User: The target is a bacterial site-specific DNA-methyltransferase (adenine-specific).

Target sequence: MTQTTNNLAAYTWSLADLLRGDFKQSQYGRVILPFTLLRRLECVLAPGKDAVLAEYEKVRQMNLPEQAQEKMLLRASGGLSFFNTSKMDLARLGESDIKDNLESYIRDFSKDAREIFEYFKFGEFIGQLNDANLLYKIVQKVRIMDLSPKAISNHEMGLVFEELIRRFAESSNETAGEHFTPRDIVRLTTALVFMEDDDALTRPGLSAPSMTPPQAPAAFCPRGWNTCMS

Starting minibinder sequence: MSEEDEEERRFIIRILDAILEKLEQILYAIQMIIKRLQRRIERRRRRGGDDDSEESKEERRMIRKLEKIKNVVLQMWMEIDDIYKEYKR

Predicted starting complex, target first:
């Protein structure tokens, strides 16, 4: 891992300190990974968010089938594979209503992105965090992470997720009861974030300017590109 | 791909993008007309008017035709979007 990915992994790991005493170590990944993913998705969407919100106001008045609305909103996002129609972001959830507002924010993702959080059963952990008076605290730590594509490449983000998944799997000693495989989450995250690069007119053969592609982990391979482009 | 081919691709993409925007404007305009016709029918009904008036019947026929046209325009949008995505690959 590079210096940037090490610092990010260490910061993301430090979120576990907030969970100590209220959650089992086997649960840390199920809390921390969805929050990290949520912040990454928010950072990826940020440049196109105003365009999506403006398009949403028009599209919702056209009385169109849901599938057509989604296609129009995906185009407004700049060709990403997902969007969010909420006017909120992690900095604007408030404190007293934070559970309801966070749940609403997540519900406003496009279907495929929203389903990722359902696979994590994130709603259950949001409720538990709120009951323990930890939800506001963890959101405040997550919202300051700069996970924009300019700060952290898709490749680097994949390495961070893989490292976090490895650490949580080892610390939890989890066995056959998992609903998600770590590889499925990394693949889907990689697919979602790679769509941004297509709008930048990806350079042939040199799309990874600071890294050599043959050393990429299997979960962060060129197959993720094909998934994003379809 | 040559620089000339890439420039042509960008030009085609810009035209396709403009067509998609115009088709969306048409969809929006058709829906606004439908909404106005629906309001006119509803106002007649609220004034105690007969829902079977010839004016209301004609406006309902217009709405049905506008819905059919809207569906055709939406299909055009979907087909242009498919071509647009092929060029963006």
């Amino acid at each position: 891992m590079t210096q940037t990915t090490n610092n990010l992994a260490a910061y993301t790991w430090s979120l576990a300190d907030l969970l100590r005493g209220d959650f089992k170590q086997s649960q840390y990944g199920r809390v921390i990974l969805p929050f990290t993913l949520l912040r990454r998705l928010e950072c990826v969407l940020a440049p196109g968010k105003d365009a999506v919100l403006a398009e949403y106001e028009k599209v919702r008045q056209m009385n169109l089938p849901e599938q057509a609305q989604e296609k129009m909103l995906l185009r407004a996002s700049g060709g990403l594979s997902f969007f969010n129609t909420s006017k909120m972001d992690l900095a604007r959830l408030g404190e007293s209503d934070i559970k309801d507002n966070l749940e609403s924010y997540i519900r406003d993702f496009s279907k495929d992105a929203r389903e990722i959080f359902e696979y994590f059963k994130f709603g259950e952990f949001i409720g538990q965090l709120n009951d323990a008076n930890l939800l506001y605290k963890i959101v405040q730590k997550v919202r300051i992470m700069d996970l924009s594509p300019k700060a952290i490449s898709n490749h680097e983000m994949g390495l961070v997720f893989e490292e976090l998944i490895r650490r949580f799997a080892e610390s939890s000693n989890e066995t056959a009861g998992e609903h998600f495989t770590p590889r499925d989450i990394v693949r889907l995250t990689t697919a979602l974030v790679f769509m941004e690069d297509d709008d930048a007119l990806t350079r042939p053969g040199l799309s990874a300017p600071s890294m050599t592609p043959p050393q990429a982990p299997a979960a962060f391979c060129p197959r993720g590109w094909n998934t994003c482009m379809s | 791909m040559s620089e000339e081919d890439e420039e042509e691709r960008r030009f085609i993409i810009r035209i396709l993008d403009a067509i998609l925007e115009k088709l969306e404007q048409i969809l929006y305009a058709i829906q606004m007309i439908i909404k106005r016709l629906q309001r006119r029918i509803e106002r007649r009904r609220r004034r105690g008017g007969d829902d079977d008036s010839e004016e209301s019947k004609e406006e309902r026929r217009m709405i049905r035709k506008l819905e059919k046209i809207k569906n055709v325009v939406l299909q055009m949008w979907m087909e242009i979007d498919d071509i647009y995505k092929e060029y963006k690959r």

Model: All structures and binding outcomes here are computed, and none is measured.

User: In the first round, does Met78Leu make the binder hold the target more tightly or more loosely?

Model: Neither; it is predicted to bind about as well. On the binder's second helix, leucine rests against target Lys71 much as methionine does, though the pose shifts. The starting design remains the parent sequence.

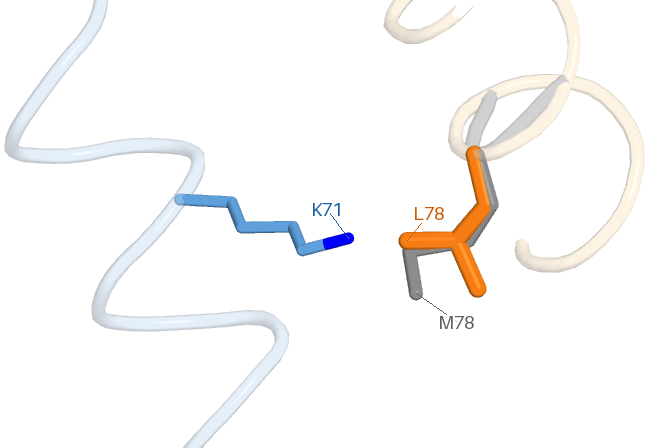
Met78Leu beside target Lys71, with the old side chain gray, the new one orange and target residues blue. Only one of the repeated predictions is pictured each time, with dashes for its possible hydrogen bonds; the text counts only contacts that most of the models share.

User: Characterise the binding outcome of Asp81Tyr.

Model: Improved binding is predicted. Asp81, on the second helix, only grazes target Lys71 and Arg75, whereas tyrosine packs against Lys71, plausibly because its ring suits the hydrocarbon stem of lysine. In the shifted pose, binder Met78 also reaches target Ala68, and binder Lys85 loses its like-charge encounter with Lys71. Tyr81 joins the parent sequence.

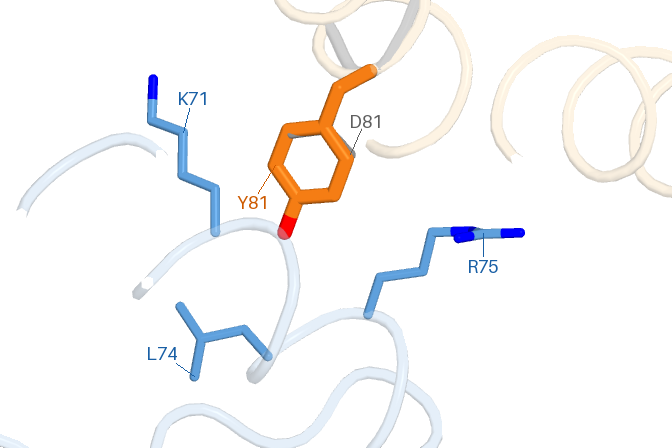
Asp81Tyr with target Lys71, Leu74 and Arg75.

User: Is Lys35Ile+Trp77His an upgrade or a downgrade?

Model: A predicted downgrade. On the first helix, Ile35 cannot make lysine's hydrogen bond to the backbone of target Gln61. On the second, His77 keeps tryptophan's contact with target Met72 but loses Lys71. Binder Leu74 and Met78 also leave target Ala68, despite a new salt bridge from binder Asp82 to Lys71. Either edit could be responsible, and neither is kept.

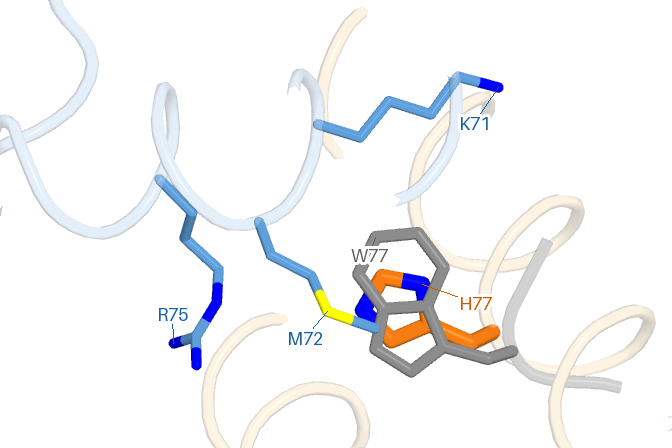
Trp77His with target Lys71, Met72 and Arg75.

User: Predict the consequence of Met78Phe for target engagement.

Model: Probably no change in engagement. Phenylalanine covers target Ala68 and Lys71, as methionine does, while a shift in pose brings binder Glu21 near the like charge of target Glu55. Position 78 seems to tolerate different hydrophobic shapes. The parent sequence keeps methionine.

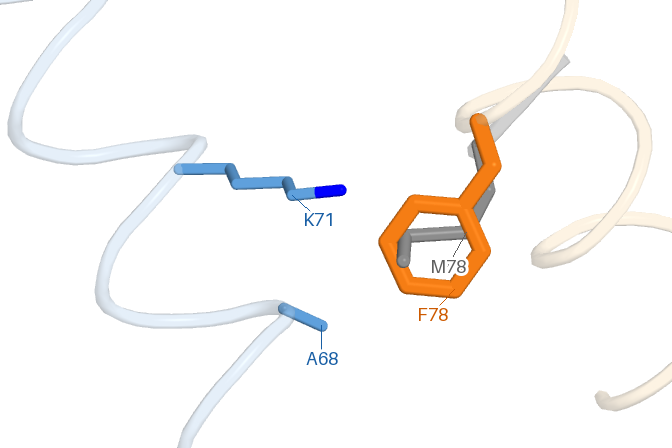
Met78Phe with target Ala68 and Lys71.

User: Is Leu20Trp+Tyr84Trp worse at binding than the parent sequence?

Model: Yes, it is predicted to be far worse. Leu20 on the first helix and Tyr84 on the second both lie against target Arg75. Both tryptophans keep that contact, and Trp84 adds target Gly79, so the contacts do not explain the drop. The pose moves, perhaps because two bulky rings crowd one arginine. The pair is discarded.

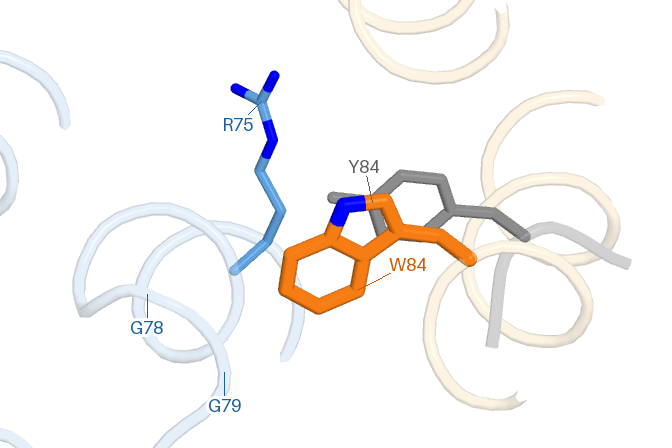
Tyr84Trp with target Arg75, Gly78 and Gly79.

User: Does Lys88Val tighten or loosen binding?

Model: Neither, according to the prediction. Lys88, at the end of the second helix, only brushes target Gly78, and valine makes no lasting contact, so there seems little to lose. The parent sequence stands.

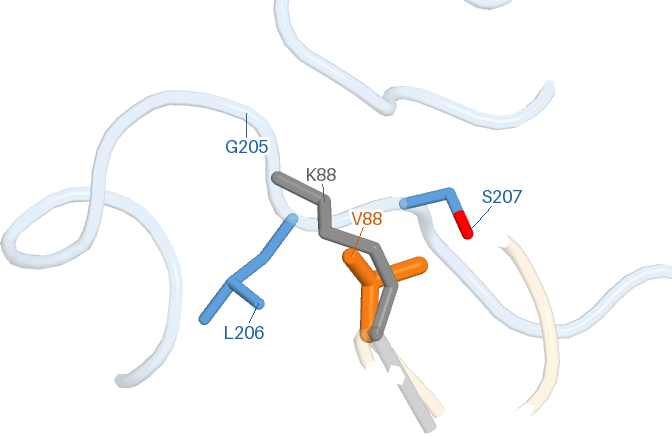
Lys88Val with target Gly205, Leu206 and Ser207.

User: How would you characterise the outcome of Trp77Leu?

Model: Impaired binding is predicted. Like histidine earlier, leucine holds on to target Met72 but loses Lys71. As the pose shifts, binder Glu21 loses its salt bridge to target Lys58, and binder Leu74 leaves target Ala68. New contacts from binder Met78 to target Gln67 and binder Asp82 to Lys71 apparently fail to compensate. Tryptophan's broad ring seems necessary to span Lys71 and Met72, and it stays.

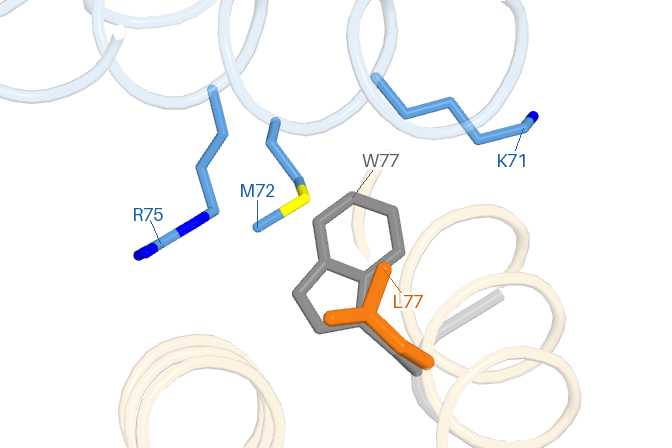
Trp77Leu with target Lys71, Met72 and Arg75.

User: Upgrade or downgrade for Tyr81Phe+Glu86Lys?

Model: Neither; a predicted sideways move. Phe81 keeps the packing on target Lys71 and adds Arg75, suggesting that the ring matters more than tyrosine's hydroxyl. Position 86, late in the second helix, has no stable target contact with either charge. Neither edit is carried forward.

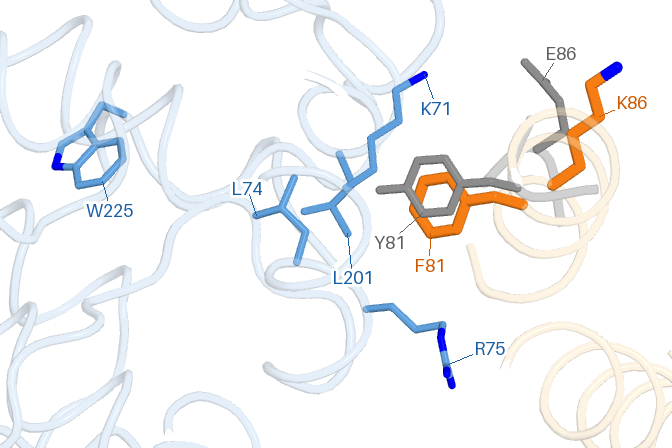
Tyr81Phe+Glu86Lys with target Lys71, Leu74, Arg75, Leu201 and Trp225.

User: What does Asp17Asn+Arg89Lys do to target engagement?

Model: Engagement probably stays the same. On the first helix, Asp17 has a salt bridge and a backbone hydrogen bond with target Arg75. Asparagine gives up the charge but still hydrogen-bonds to that arginine, which may suffice. Position 89, the binder's tail, makes no persistent contact before or after. The parent sequence is unchanged.

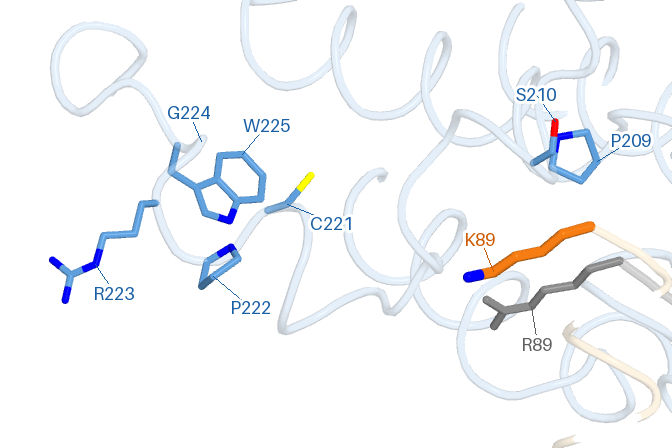
Arg89Lys with target Pro209, Ser210 and the stretch from Cys221 to Trp225.

User: Does Leu20Val+Arg89Lys bind worse than the parent sequence?

Model: Yes, worse in the prediction. Val20 still touches target Arg75, and Lys89 again has no regular partner. But the pose shifts, parting binder Tyr84 from Arg75 and binder Glu21 from target Lys58. Binder Leu27, Tyr81 and Asp82 gain contacts with target Met62, Arg75 and Lys71, respectively, apparently too little to offset this. Since Lys89 appears in the preceding neutral pair, the shorter, branched valine is the likelier cause. Both edits are dropped.

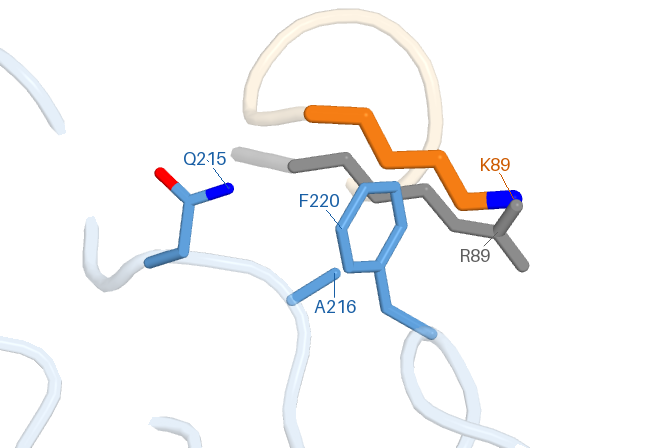
Arg89Lys with target Gln215, Ala216 and Phe220.

User: Is binding tighter or looser with Glu86Gln?

Model: Neither; the computed binding is about the same. Neither side chain settles against the target, so removing the charge presumably matters little. Glu86 stays.

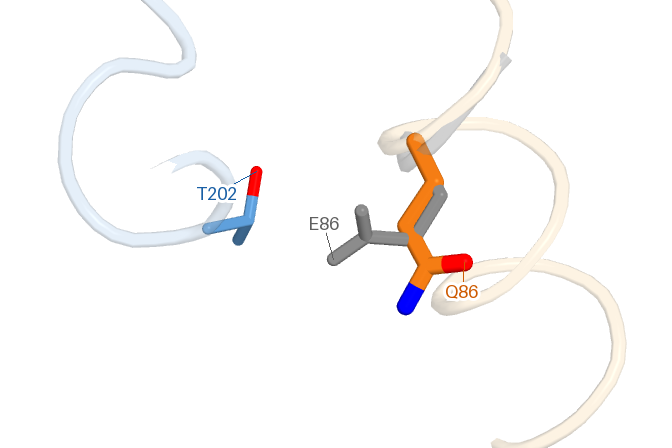
Glu86Gln with target Thr202.

User: Characterise the outcome of Leu27Gln+Tyr81Ala.

Model: Severely impaired binding is predicted. On the first helix, Leu27 skims target Met62 and Met72, while glutamine skims Met62 and Leu64. Ala81 loses tyrosine's packing on target Lys71 altogether. Losing the ring fits the earlier gain from Asp81Tyr, but a polar glutamine beside hydrophobic residues may also cost something. Neither edit is kept.

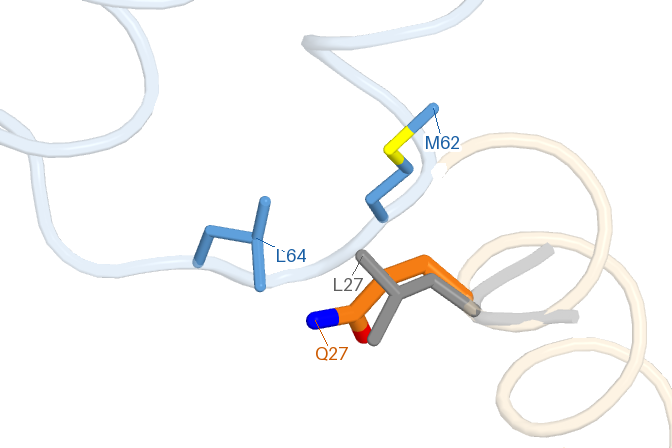
Leu27Gln with target Met62 and Leu64.

User: Is Arg89Leu an upgrade or a downgrade?

Model: Neither; it is modelled as a sideways move. The terminal arginine has no firm contact, and leucine only glances off target Met195 and Asp198, probably too lightly to help. The parent sequence keeps Arg89.

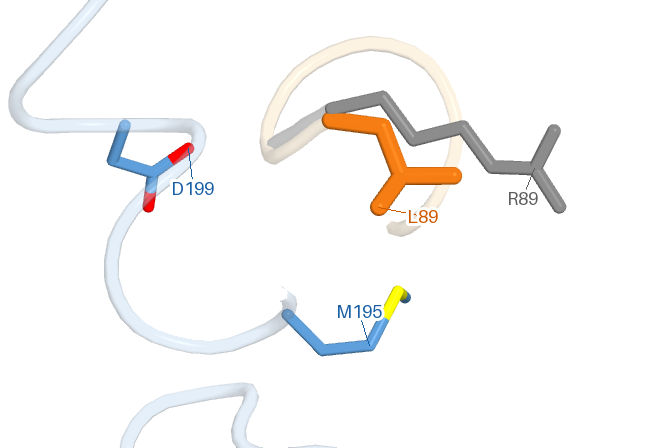
Arg89Leu with target Met195 and Asp199.

User: Predict the effect of Lys35Asn+Glu86Asn on engagement.

Model: Probably no change. Asn35 loses the hydrogen bond to the backbone of target Gln61, and position 86 still has no consistent partner. That bond therefore looks dispensable, which points toward histidine as the trouble in Lys35Ile+Trp77His. The parent sequence stays as it is.

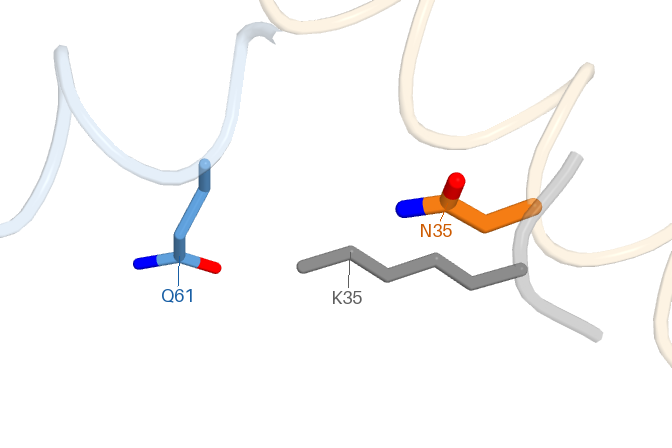
Lys35Asn with target Gln61.

User: Is Glu86Thr worse than the parent sequence?

Model: No, they are predicted to be comparable. Like glutamate and the other side chains tried here, threonine makes no sustained contact with the target. It is not adopted.

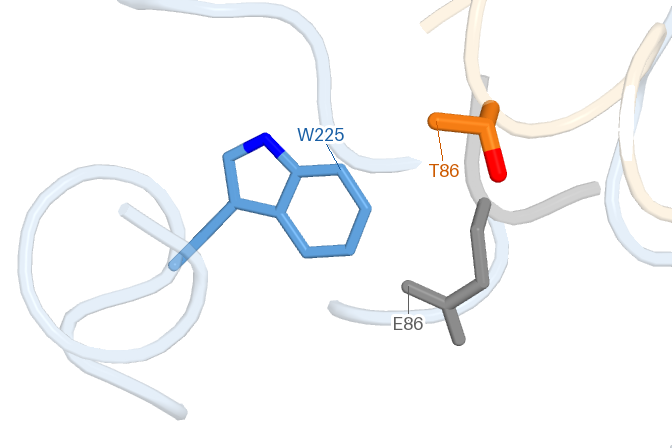
Glu86Thr with target Trp225.

User: Does Met78Leu+Tyr84Trp bind more tightly or more loosely?

Model: More tightly, by prediction. Leu78 gives up methionine's packing on target Ala68 and only grazes Lys71, while Trp84 keeps target Arg75 and extends to Gly79. In the shifted pose, binder Tyr81 also packs on Arg75, though binder Glu21 loses its salt bridge there.

The wider ring may help, as Met78Leu alone is neutral in the starting design, but Tyr84Trp is never tried alone, so the credit belongs to the pair. The result also suggests that the drop with Leu20Trp+Tyr84Trp comes from Trp20 or from having both tryptophans. Leu78 and Trp84 join Tyr81 in the parent sequence.

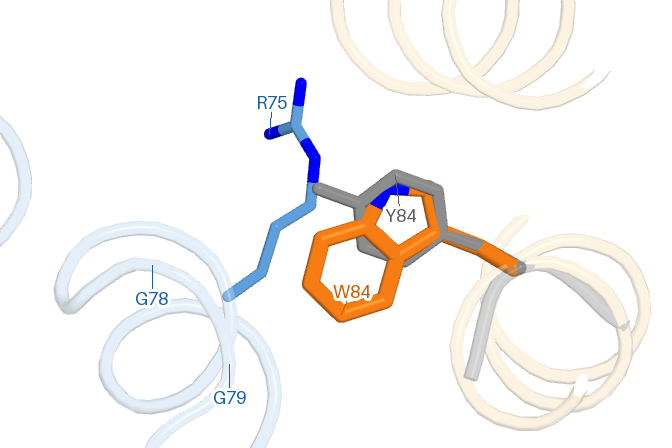
Tyr84Trp with target Arg75, Gly78 and Gly79.

User: Characterise the binding outcome of Tyr28Leu.

Model: Essentially unchanged binding is predicted. On the first helix, leucine lies against target Gln61 and Met62 as tyrosine does, so a ring seems optional. Elsewhere, gains and losses may cancel. Binder Glu21 and Glu24 gain salt bridges to target Arg75 and Lys58, respectively, though Glu21 nears target Glu55. Binder Asp17 and Lys35 lose backbone hydrogen bonds, and binder Leu74 leaves target Pro65. Tyr28 stays.

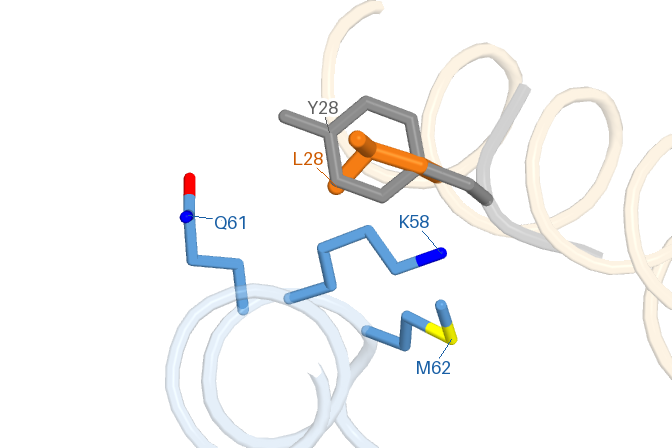
Tyr28Leu with target Lys58, Gln61 and Met62.

User: Is Leu74Glu an upgrade or a downgrade?

Model: A large predicted downgrade. On the binder's second helix, glutamate still sits against target Pro65 and Ala68, and the shifted pose even brings binder Leu27 onto target Leu64. The likely problem is chemical: a charged group must shed water to lie on this nonpolar patch, which offers no opposite charge in return. Leu74 stays.

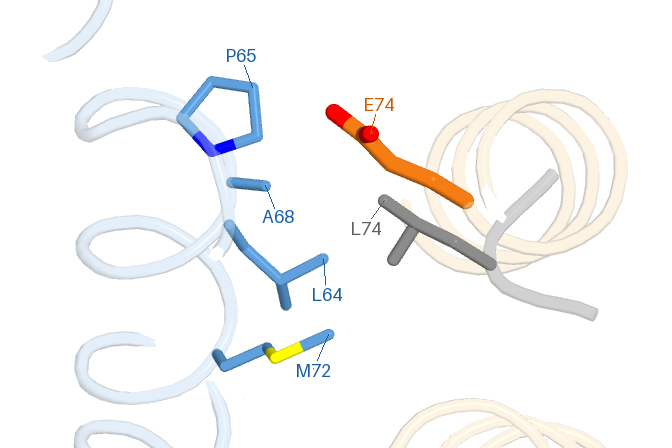
Leu74Glu with target Leu64, Pro65, Ala68 and Met72.

User: Which design comes out best, and what does this target want from a binder?

Model: The best carries Met78Leu+Asp81Tyr+Tyr84Trp. It is predicted to bind better than the starting design, with a confidently modelled interface.

Final sequence: MSEEDEEERRFIIRILDAILEKLEQILYAIQMIIKRLQRRIERRRRRGGDDDSEESKEERRMIRKLEKIKNVVLQMWLEIYDIWKEYKR

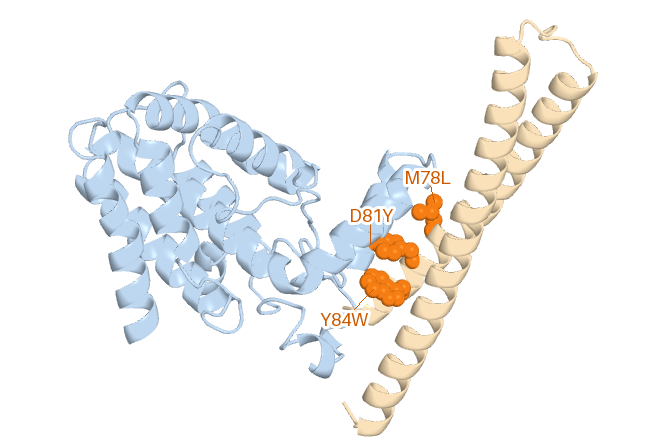
The whole final complex, with the target pale blue, the binder pale orange and the side chains that differ from the start as orange spheres.

The predictions favor hydrophobic and aromatic side chains along the binder's second helix. They prefer leucine at 74 against target Pro65 and Ala68, tryptophan at 77 across target Lys71 and Met72, and a ring at 81, tyrosine or phenylalanine, against Lys71 and Arg75. Tryptophan at 84, reaching target Arg75 and Gly79, is favored together with leucine at 78, a position that otherwise accepts several hydrophobic residues.

On the first helix, they favor keeping Leu20 against target Arg75, with a hydrogen-bonding side chain at 17 and tyrosine or leucine at 28 against target Gln61 and Met62. Binder Glu21, Glu24, Gln31 and Lys70 also make contacts but are untested. Positions 35, 86, 88 and 89 appear tolerant, with no gain from the edits tried.

The predictions argue against glutamate at 74 and smaller side chains at 77. On the evidence of paired edits only, they also discourage valine or tryptophan at 20, and alanine at 81 combined with glutamine at 27.